Antibody Fv variants against archaeal ribosomal protein eL30

Target, large ribosomal subunit protein eL30: MDIGRELKIAINTGKVYFGVSQAKKAVRKGEAKLVIVAKNCPEKISGARVYEYPGTNVELGTVCGKPFPISAVTIVNEGESKILRLGE

Starting Fv: VH: QVQLVQSGAEVKKPGASVKVSCKASGYTFTSYVTHWVRQAPGQGLEWMGYIFRLDSLPKYHQNFKDRVTMTRDTSISTAYMELSRLRSDDTAVYYCARRQDPYSPSGGLAYWGQGTTVTVSS VL: DIVMSQSPSSLSASVGDRVTITCKSSQSLLSSKLGRNDLAWYQQKPGKSPKLLIYWANKLESGVPDRFSGSGSGTDFTLTISSLQPEDFATYYCQQDYDGYTFGQGTKLEIK

Structure prediction before any mutation:
Amino acid sequence: MDIGRELKIAINTGKVYFGVSQAKKAVRKGEAKLVIVAKNCPEKISGARVYEYPGTNVELGTVCGKPFPISAVTIVNEGESKILRLGE
Amino acid sequence: QVQLVQSGAEVKKPGASVKVSCKASGYTFTSYVTHWVRQAPGQGLEWMGYIFRLDSLPKYHQNFKDRVTMTRDTSISTAYMELSRLRSDDTAVYYCARRQDPYSPSGGLAYWGQGTTVTVSS
Amino acid sequence: DIVMSQSPSSLSASVGDRVTITCKSSQSLLSSKLGRNDLAWYQQKPGKSPKLLIYWANKLESGVPDRFSGSGSGTDFTLTISSLQPEDFATYYCQQDYDGYTFGQGTKLEIK
Repeated sequence: MDIGRELKIAINTGKVYFGVSQAKKAVRKGEAKLVIVAKNCPEKISGARVYEYPGTNVELGTVCGKPFPISAVTIVNEGESKILRLGE
Repeated sequence: QVQLVQSGAEVKKPGASVKVSCKASGYTFTSYVTHWVRQAPGQGLEWMGYIFRLDSLPKYHQNFKDRVTMTRDTSISTAYMELSRLRSDDTAVYYCARRQDPYSPSGGLAYWGQGTTVTVSS
Repeated sequence: DIVMSQSPSSLSASVGDRVTITCKSSQSLLSSKLGRNDLAWYQQKPGKSPKLLIYWANKLESGVPDRFSGSGSGTDFTLTISSLQPEDFATYYCQQDYDGYTFGQGTKLEIK
């Protein structure tokens, strides 16, 4: 799976949040289907399915097409992406 | 009530282009991806591609990527599919479609336009 | 592309009959992480747009009569109509969206 490609599809066809604070909020609401965390994420995310991205928050931000570091990406709706198949 | 209303029938010669429109109503157009599917006479359904909801980037099936252009005009809630260098085997009914829910997908295409018949003949 | 093969290509049946239509994919449509199969069933009448009947192999779309049901997993799927009604004479398509978007060739259901 090309994680970057599937993330871009999820961002553009689904519903995705960025950041640890938004991830925790989505988990509490029960709407987080998957949380993708950078290797250097400063906090542990629990209460939902978590996948560790094999890169830093700078790399994860770049893959999401963002000019800033992203420590966590929350998938609420995968849209047309296959992102929820990570780890299959 | 969700509606997808397509442009009328077209008759074209080989080598020409056709542009089919799909006007959406009853929903927030920018919240949904629009898919395009065609059906040749007496034949099955063939997926052509979709256009993203947040920008104008398309995803095309490999069979069409050199000849198809999918665009949209969000100010009038309308999607477009243009097929160029038409051949007689492009004679088909062309449909636009969308999924039921942009934030919790239903797994299928729940809403369809009425179809646009395109006839390509010499 | 994932190839979808339907069987039979056509069949004749009477009102009240139980009808089964099968669909086979060239590879598994099961996502183990999601516990679902990315397969849908559509009904199409002559001159009309397709109508979604079943999604995720076995989930009935809103407004579809419960005489329609879907079953199967992996590569083998079945659409069942438990008691055929006059309005059910149509062509039926399976469709995968596991990888890309492909339809079966269709099964035409005719009145006997």

The site includes a helix carrying target Ile9, Asn12 and Thr13, strand residues Lys15 and Asn77, an acidic loop with Glu78 and Glu80, and the stretch from Lys82 to the terminal Glu88. The heavy chain covers the first helix and the strands, the light chain holds the terminal stretch, and both reach target Glu80. Numbering is sequential along each chain.

All structures and outcomes are computed, with no experimental confirmation. Each round makes two swaps in the reference, the best design so far, which begins as the starting Fv.

Round 1. My reading is that heavy Y103S with light K33F weakens predicted binding. In the reference, heavy Tyr103 lies against target Lys15 and Asn77, and light Lys33 against target Arg49, Gly87 and Glu88. Phenylalanine removes a positive charge near that arginine, but serine gives up a broad ring. The variant has no reliable placement, so its contacts are unknown.

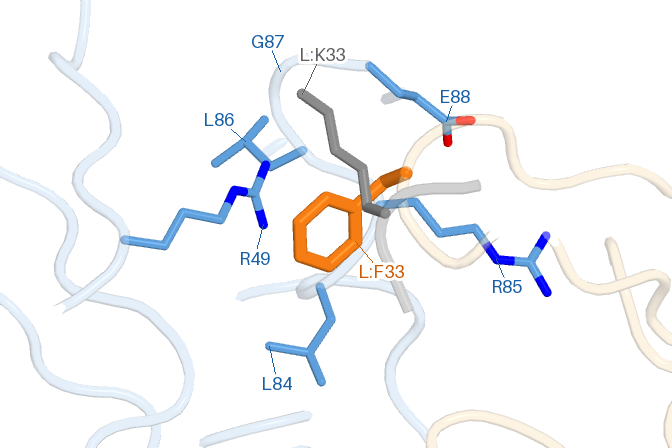
Light K33F by target Arg49 and Leu84 to Glu88, with the old side chain gray, the new one orange and target residues blue. These views use one predicted model apiece and draw its polar contacts as dashes; the text counts only contacts that most of the models share.

Round 2. The predicted effect of heavy D101S with light L34W on binding is negative. Heavy Asp101 has no steady target contact, while light Leu34 makes a hydrophobic pair with target Leu84. Tryptophan may be too bulky there, though the new complex is too uncertain to show it.

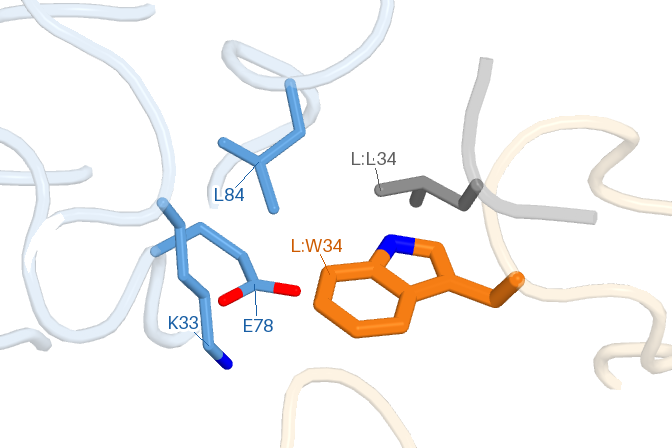
Light L34W with target Lys33, Glu78 and Leu84.

Round 3. The likely effect of light R36Y with light Y101F is that modelled binding gets weaker. The swaps remove the charge that pairs light Arg36 with target Glu78 and the hydroxyl that bonds light Tyr101 to target Glu80. No dependable pose emerges, perhaps because the acidic loop loses two polar partners at once.

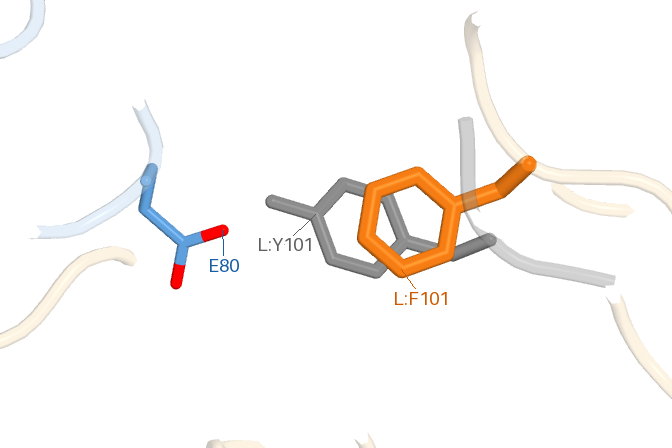
Light Y101F with target Glu80.

Round 4. Once heavy Y50Q and light S31Y are made, the predicted interaction is undermined. Heavy Tyr50 rests against target Glu80, and light Ser31 hydrogen bonds to target Glu88. Losing a ring at the first position or crowding the second could be responsible, but the variant's geometry is unresolved.

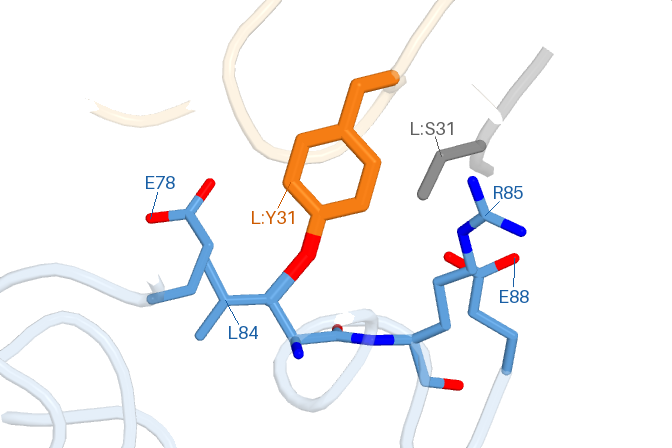
Light S31Y with target Glu78, Leu84, Arg85 and Glu88.

Round 5. After heavy P102T and light R36K, the modelled interface is plausibly less stable. Heavy Pro102 bonds through its backbone to target Asn77, and threonine may loosen that loop. Lysine keeps the charge facing target Glu78 but lacks arginine's reach and forked tip. Without a trustworthy pose, both explanations remain inferences.

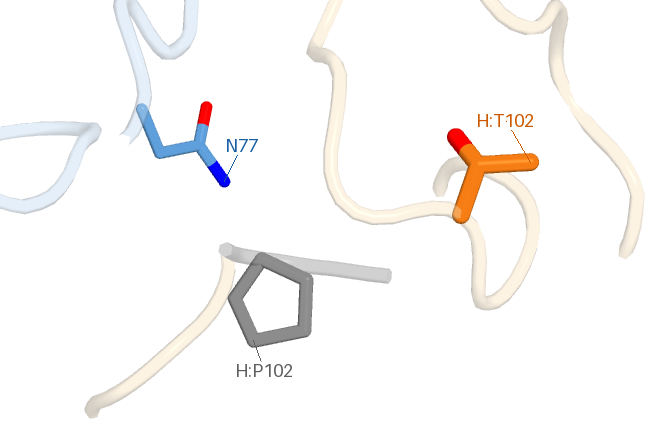
Heavy P102T, laid onto the reference pose, with target Asn77.

Round 6. Against the reference, the predicted binding outcome for heavy L54D with light S31Y is a loss. Heavy Leu54 only grazes target Ile11 and Asn12, and tyrosine again displaces the small partner of target Glu88. The binder cannot be placed with confidence. Both pairs containing light S31Y fare worse, which casts suspicion on it without isolating it.

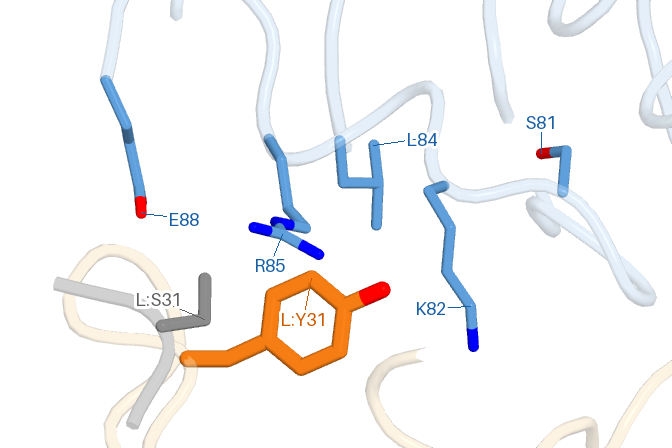
Light S31Y with target Lys82, Leu84, Arg85 and Glu88.

Round 7. My reading is that heavy S104N with light S31Q lowers predicted affinity. Heavy Ser104 has only glancing contact with target Asn77. Glutamine could in principle replace the bond from light Ser31 to target Glu88, but its donor sits farther from the backbone. The uncertain structure leaves open whether it fits.

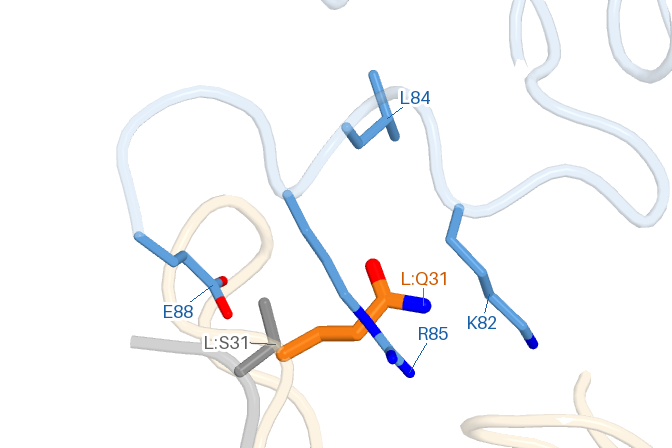
Light S31Q, laid onto the reference pose, with target Lys82, Leu84, Arg85 and Glu88.

Round 8. The computed effect of heavy R53H with light S31T on binding is negative. Heavy Arg53 lies along target Thr13 and hydrogen bonds to the backbone of target Gly14, which the shorter histidine may not reach. Threonine retains a hydroxyl for target Glu88 but adds a branching methyl. No convincing pose shows how either settles.

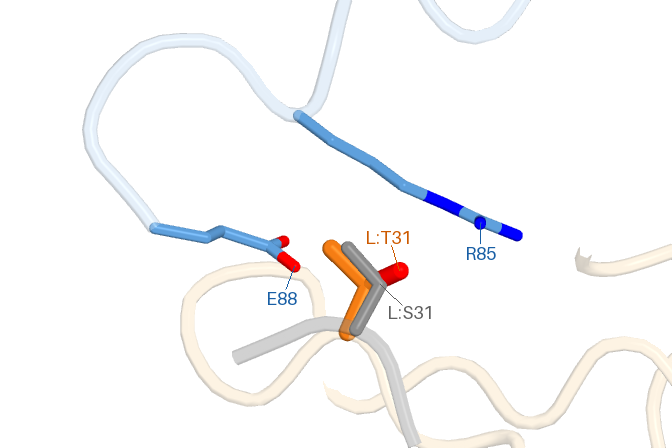
Light S31T, laid onto the reference pose, with target Arg85 and Glu88.

Round 9. The expected effect of heavy P105S with light K33Y is that binding gets weaker. Heavy Pro105 skims target Asn77, Glu78 and Gly79, and the variant's contacts cannot be read reliably. As in round 1, a ring replaces light Lys33, whose flexible chain may fit better between target Arg49 and the terminus.

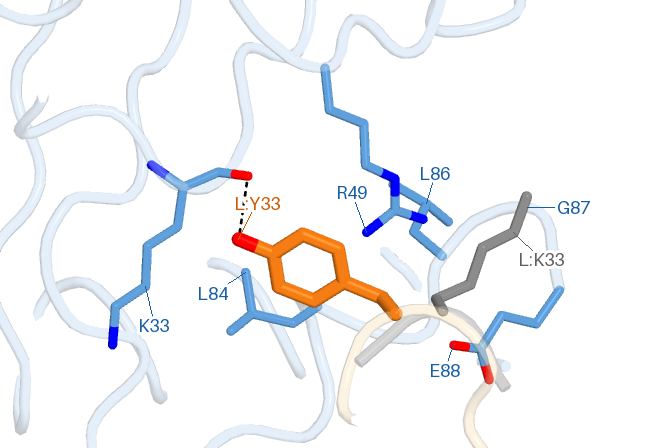
Light K33Y with target residues including Arg49, Gly87 and Glu88.

Round 10. Once heavy P102L and light S31D are made, the modelled interaction is weakened. Leucine removes proline's restraint on the backbone that bonds to target Asn77. Aspartate puts a negative charge where serine bonds to target Glu88, so repulsion is plausible, although the new arrangement is in doubt.

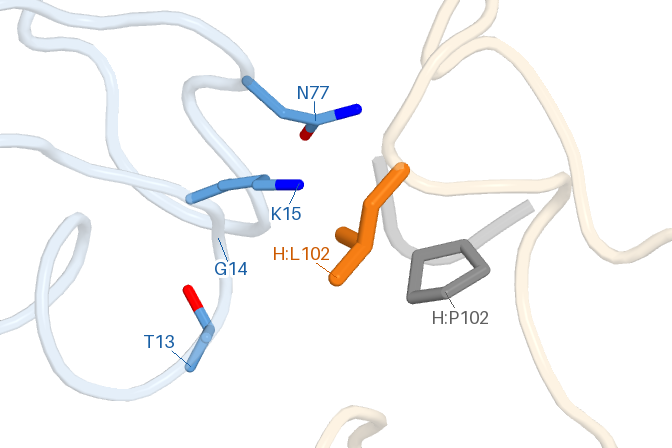
Heavy P102L with target Thr13, Gly14, Lys15 and Asn77.

Round 11. After light L34Y and light R36Y, the interface is predicted to be less stable. Light Leu34 offers target Leu84 a compact nonpolar surface, and light Arg36 offers target Glu78 a countercharge. Two neutral rings probably match that pair poorly, and the Fv finds no well-defined position. The starting Fv is still the reference.

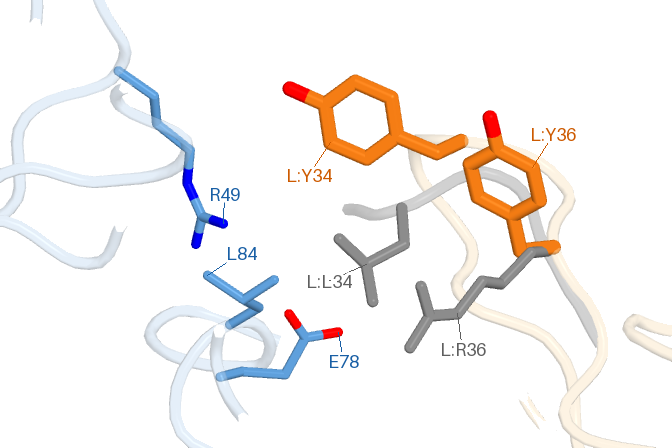
Light L34Y and R36Y, laid onto the reference pose, with target Arg49, Glu78 and Leu84.

Round 12. Against the reference, the predicted binding outcome for heavy L57F with light S32K is a gain. Neither leucine nor phenylalanine at heavy 57 touches the target steadily, and light Lys32 keeps serine's backbone hydrogen bond to target Glu88. Meanwhile light Ser31 loses its bond to target Glu88, and light Asp38 its salt bridge to target Arg85. The contacts do not explain the gain. Both swaps enter the reference.

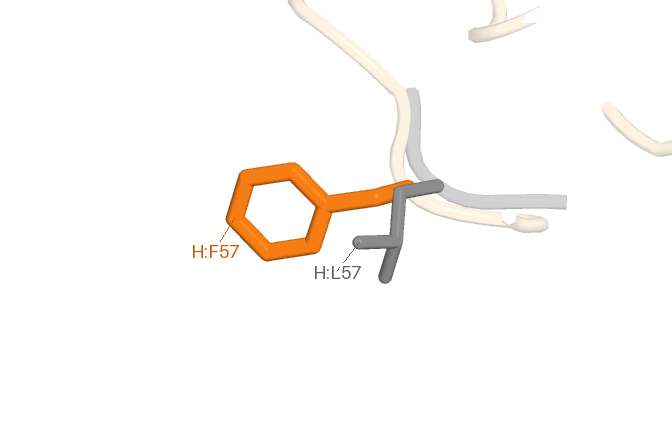
Heavy L57F, with no target residue close enough to draw.

Round 13. My reading is that heavy D55F with light Y101M leaves predicted binding about unchanged. Heavy Asp55 brushes target Asn12 and light Tyr101 hydrogen bonds to target Glu80, whereas neither replacement holds a steady contact. Heavy Pro105 settles against target Glu78 and Gly79, and heavy Tyr103 leaves target Lys15. These changes may offset one another, and the light Tyr101 hydroxyl appears dispensable in this setting. The reference stays.

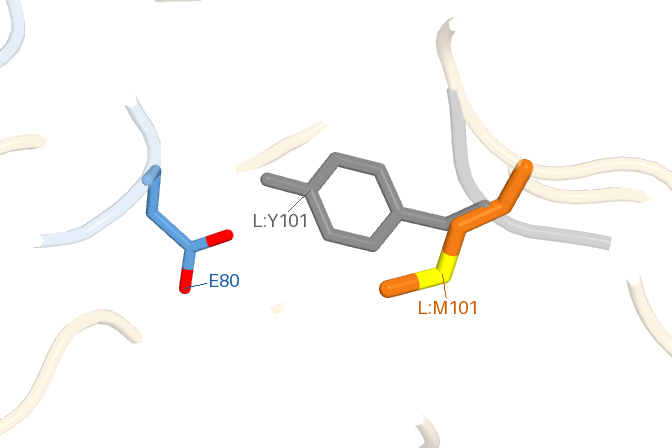
Light Y101M with target Glu80.

Round 14. The predicted effect of heavy P58A with heavy P105S on binding is strongly positive. Heavy 58 has no steady target contact before or after. Heavy Pro105 rests on target Lys33 in the current reference, while serine merely grazes target Asn77. Elsewhere, heavy Arg53 gains packing against target Thr13 and a hydrogen bond to its backbone, and heavy Leu54 bonds backbone to backbone with target Asn12. Heavy Pro102 loses its bond to target Asn77.

Removing the prolines may let the loops relax against the helix. Heavy P105S also belongs to the losing pair of round 9, so it guarantees nothing, and neither swap can take sole credit. Both are carried forward.

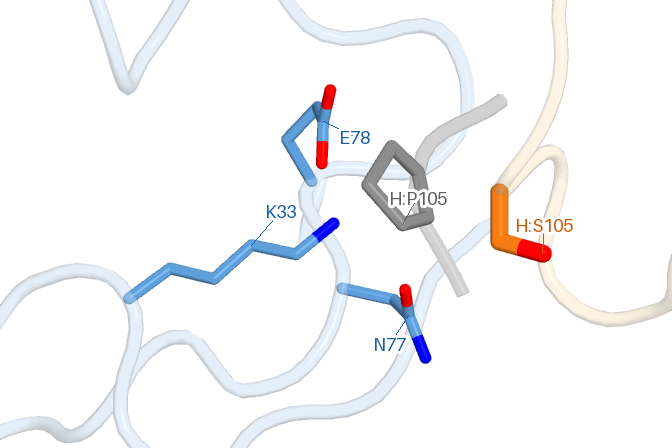
Heavy P105S with target Lys33, Asn77 and Glu78.

Round 15. The likely effect of heavy Y103D with light D97Q is that computed binding gets weaker. Heavy Tyr103 spans target Gly14, Lys15 and Asn77 and shares a backbone hydrogen bond with target Gly79, while aspartate hardly reaches target Lys33 and Asn77. Light Gln97 loses the backbone bond to target Lys82. Heavy Ser104 also releases target Gly79 and Glu80, and heavy Leu54 its bond to target Asn12, though heavy Phe52 picks up target Ile9. A short acid probably cannot replace the ring's surface, but the light swap may share the blame. Neither is kept.

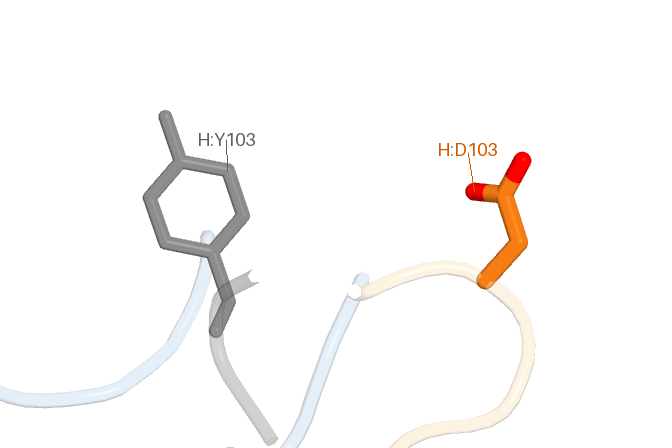
Heavy Y103D, with the old binder laid onto the new pose and no target residue close enough to draw.

Round 16. Once heavy R99Y and light Y98Q are made, the predicted interaction is severely undermined. Heavy Arg99 lies against target Glu80 and forms a salt bridge with it. Light Tyr98 holds target Arg85 through packing and a backbone hydrogen bond. The variant has no credible pose, plausibly because it gives up both a countercharge for the acid and a flat surface for the arginine. The reference stands.

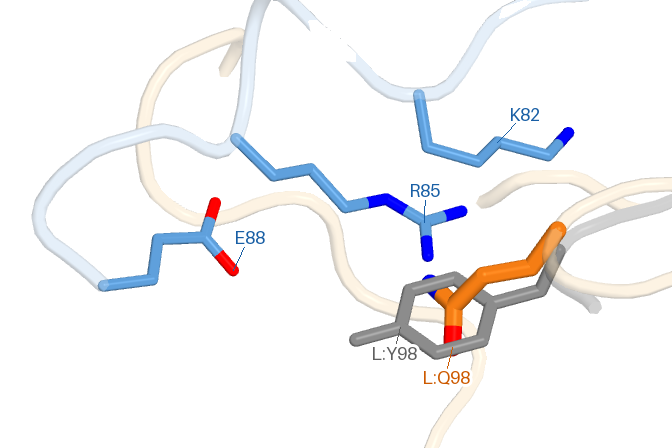
Light Y98Q, laid onto the reference pose, with target Lys82, Arg85 and Glu88.

Round 17. After heavy F52S and heavy K59M, the modelled interface is plausibly more stable. Heavy Phe52 covers target Asn12 and Thr13, and serine keeps only Asn12. Methionine presses against target Ile9, which heavy Lys59 scarcely meets. Heavy Phe57 gains packing with target Ile9 and Asn12, and heavy Ser104 with target Glu80. The two hydrogen bonds gained in round 14 disappear, as does the packing of heavy Arg99 against target Glu80, though its salt bridge remains.

Serine may make room for heavy Phe57, while methionine should suit an isoleucine better than a charged lysine does. Their shares cannot be separated, and both join the reference.

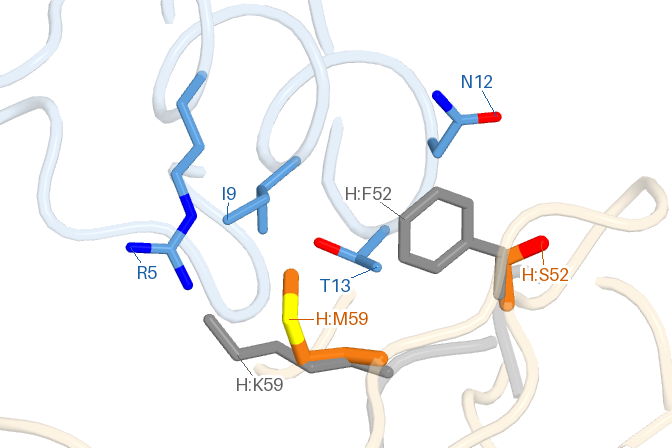
Heavy F52S and K59M with target Arg5, Ile9, Asn12 and Thr13.

Round 18. Against the reference, the predicted binding outcome for heavy V33I with heavy S52N is a loss. Isoleucine touches target Thr13 and Glu80 as valine does, and asparagine trades serine's packing against target Asn12 for a bond to its backbone. Heavy Arg53 shifts its hydrogen bond from target Gly14 to Thr13. Heavy Phe57 and Arg99 gain packing with target Thr13 and Glu80 respectively, but heavy Met59 leaves target Ile9 and heavy Tyr103 leaves target Lys15. The added bulk may nudge the loops out of register. Neither swap is kept.

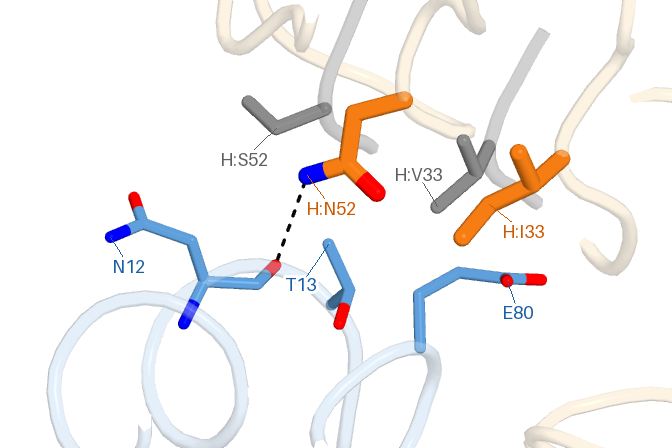
Heavy V33I and S52N with target Asn12, Thr13 and Glu80.

The best design is the reference from round 17, predicted to bind far better than the start and with a confidently modelled interface. It carries heavy F52S, L57F, P58A, K59M and P105S, and light S32K.

Final Fv: VH: QVQLVQSGAEVKKPGASVKVSCKASGYTFTSYVTHWVRQAPGQGLEWMGYISRLDSFAMYHQNFKDRVTMTRDTSISTAYMELSRLRSDDTAVYYCARRQDPYSSSGGLAYWGQGTTVTVSS VL: DIVMSQSPSSLSASVGDRVTITCKSSQSLLSKKLGRNDLAWYQQKPGKSPKLLIYWANKLESGVPDRFSGSGSGTDFTLTISSLQPEDFATYYCQQDYDGYTFGQGTKLEIK

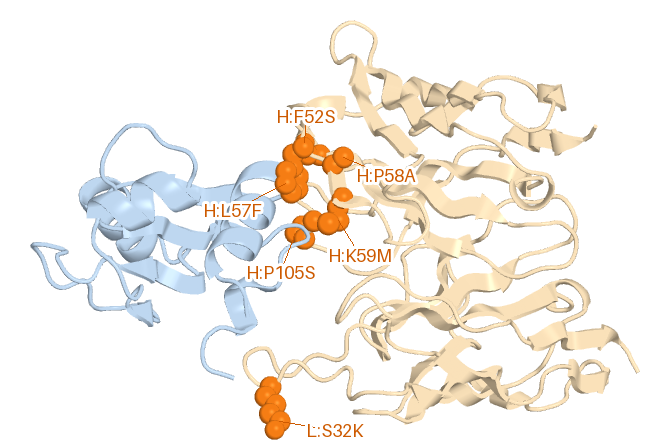
The whole final complex, with the target pale blue, the binder pale orange and side chains that differ from the start as orange spheres.

The predictions favor positive charges and hydrogen bond donors around the target's acidic loop: heavy Arg99, His35 and Ser104 at target Glu80, and light Arg36 at target Glu78. Light Tyr101 also bonds to Glu80 but looks replaceable. Along the first helix they favor nonpolar heavy Phe57 and Met59 over target Ile9, together with compact heavy Ser52 and Val33 and a long heavy Arg53 reaching the backbone of target Gly14. Aromatic surfaces appear to suit target Lys15 and Asn77, met by heavy Tyr103, and target Arg85, met by light Tyr98. In the final model that arginine also bonds to light Ser31 and Asp38, while light Leu34 covers target Leu84 and the backbones of light Lys32 and Lys33 hold target Glu88.

The predictions also favor alanine and serine over the pair of prolines at heavy 58 and 105. They disfavor variants with larger or acidic residues at light 31, rings at light 33, 34 or 36, or replacements for heavy Arg99, Pro102, Tyr103 or light Tyr98. Because every swap comes with a partner, each preference for a single position is an inference.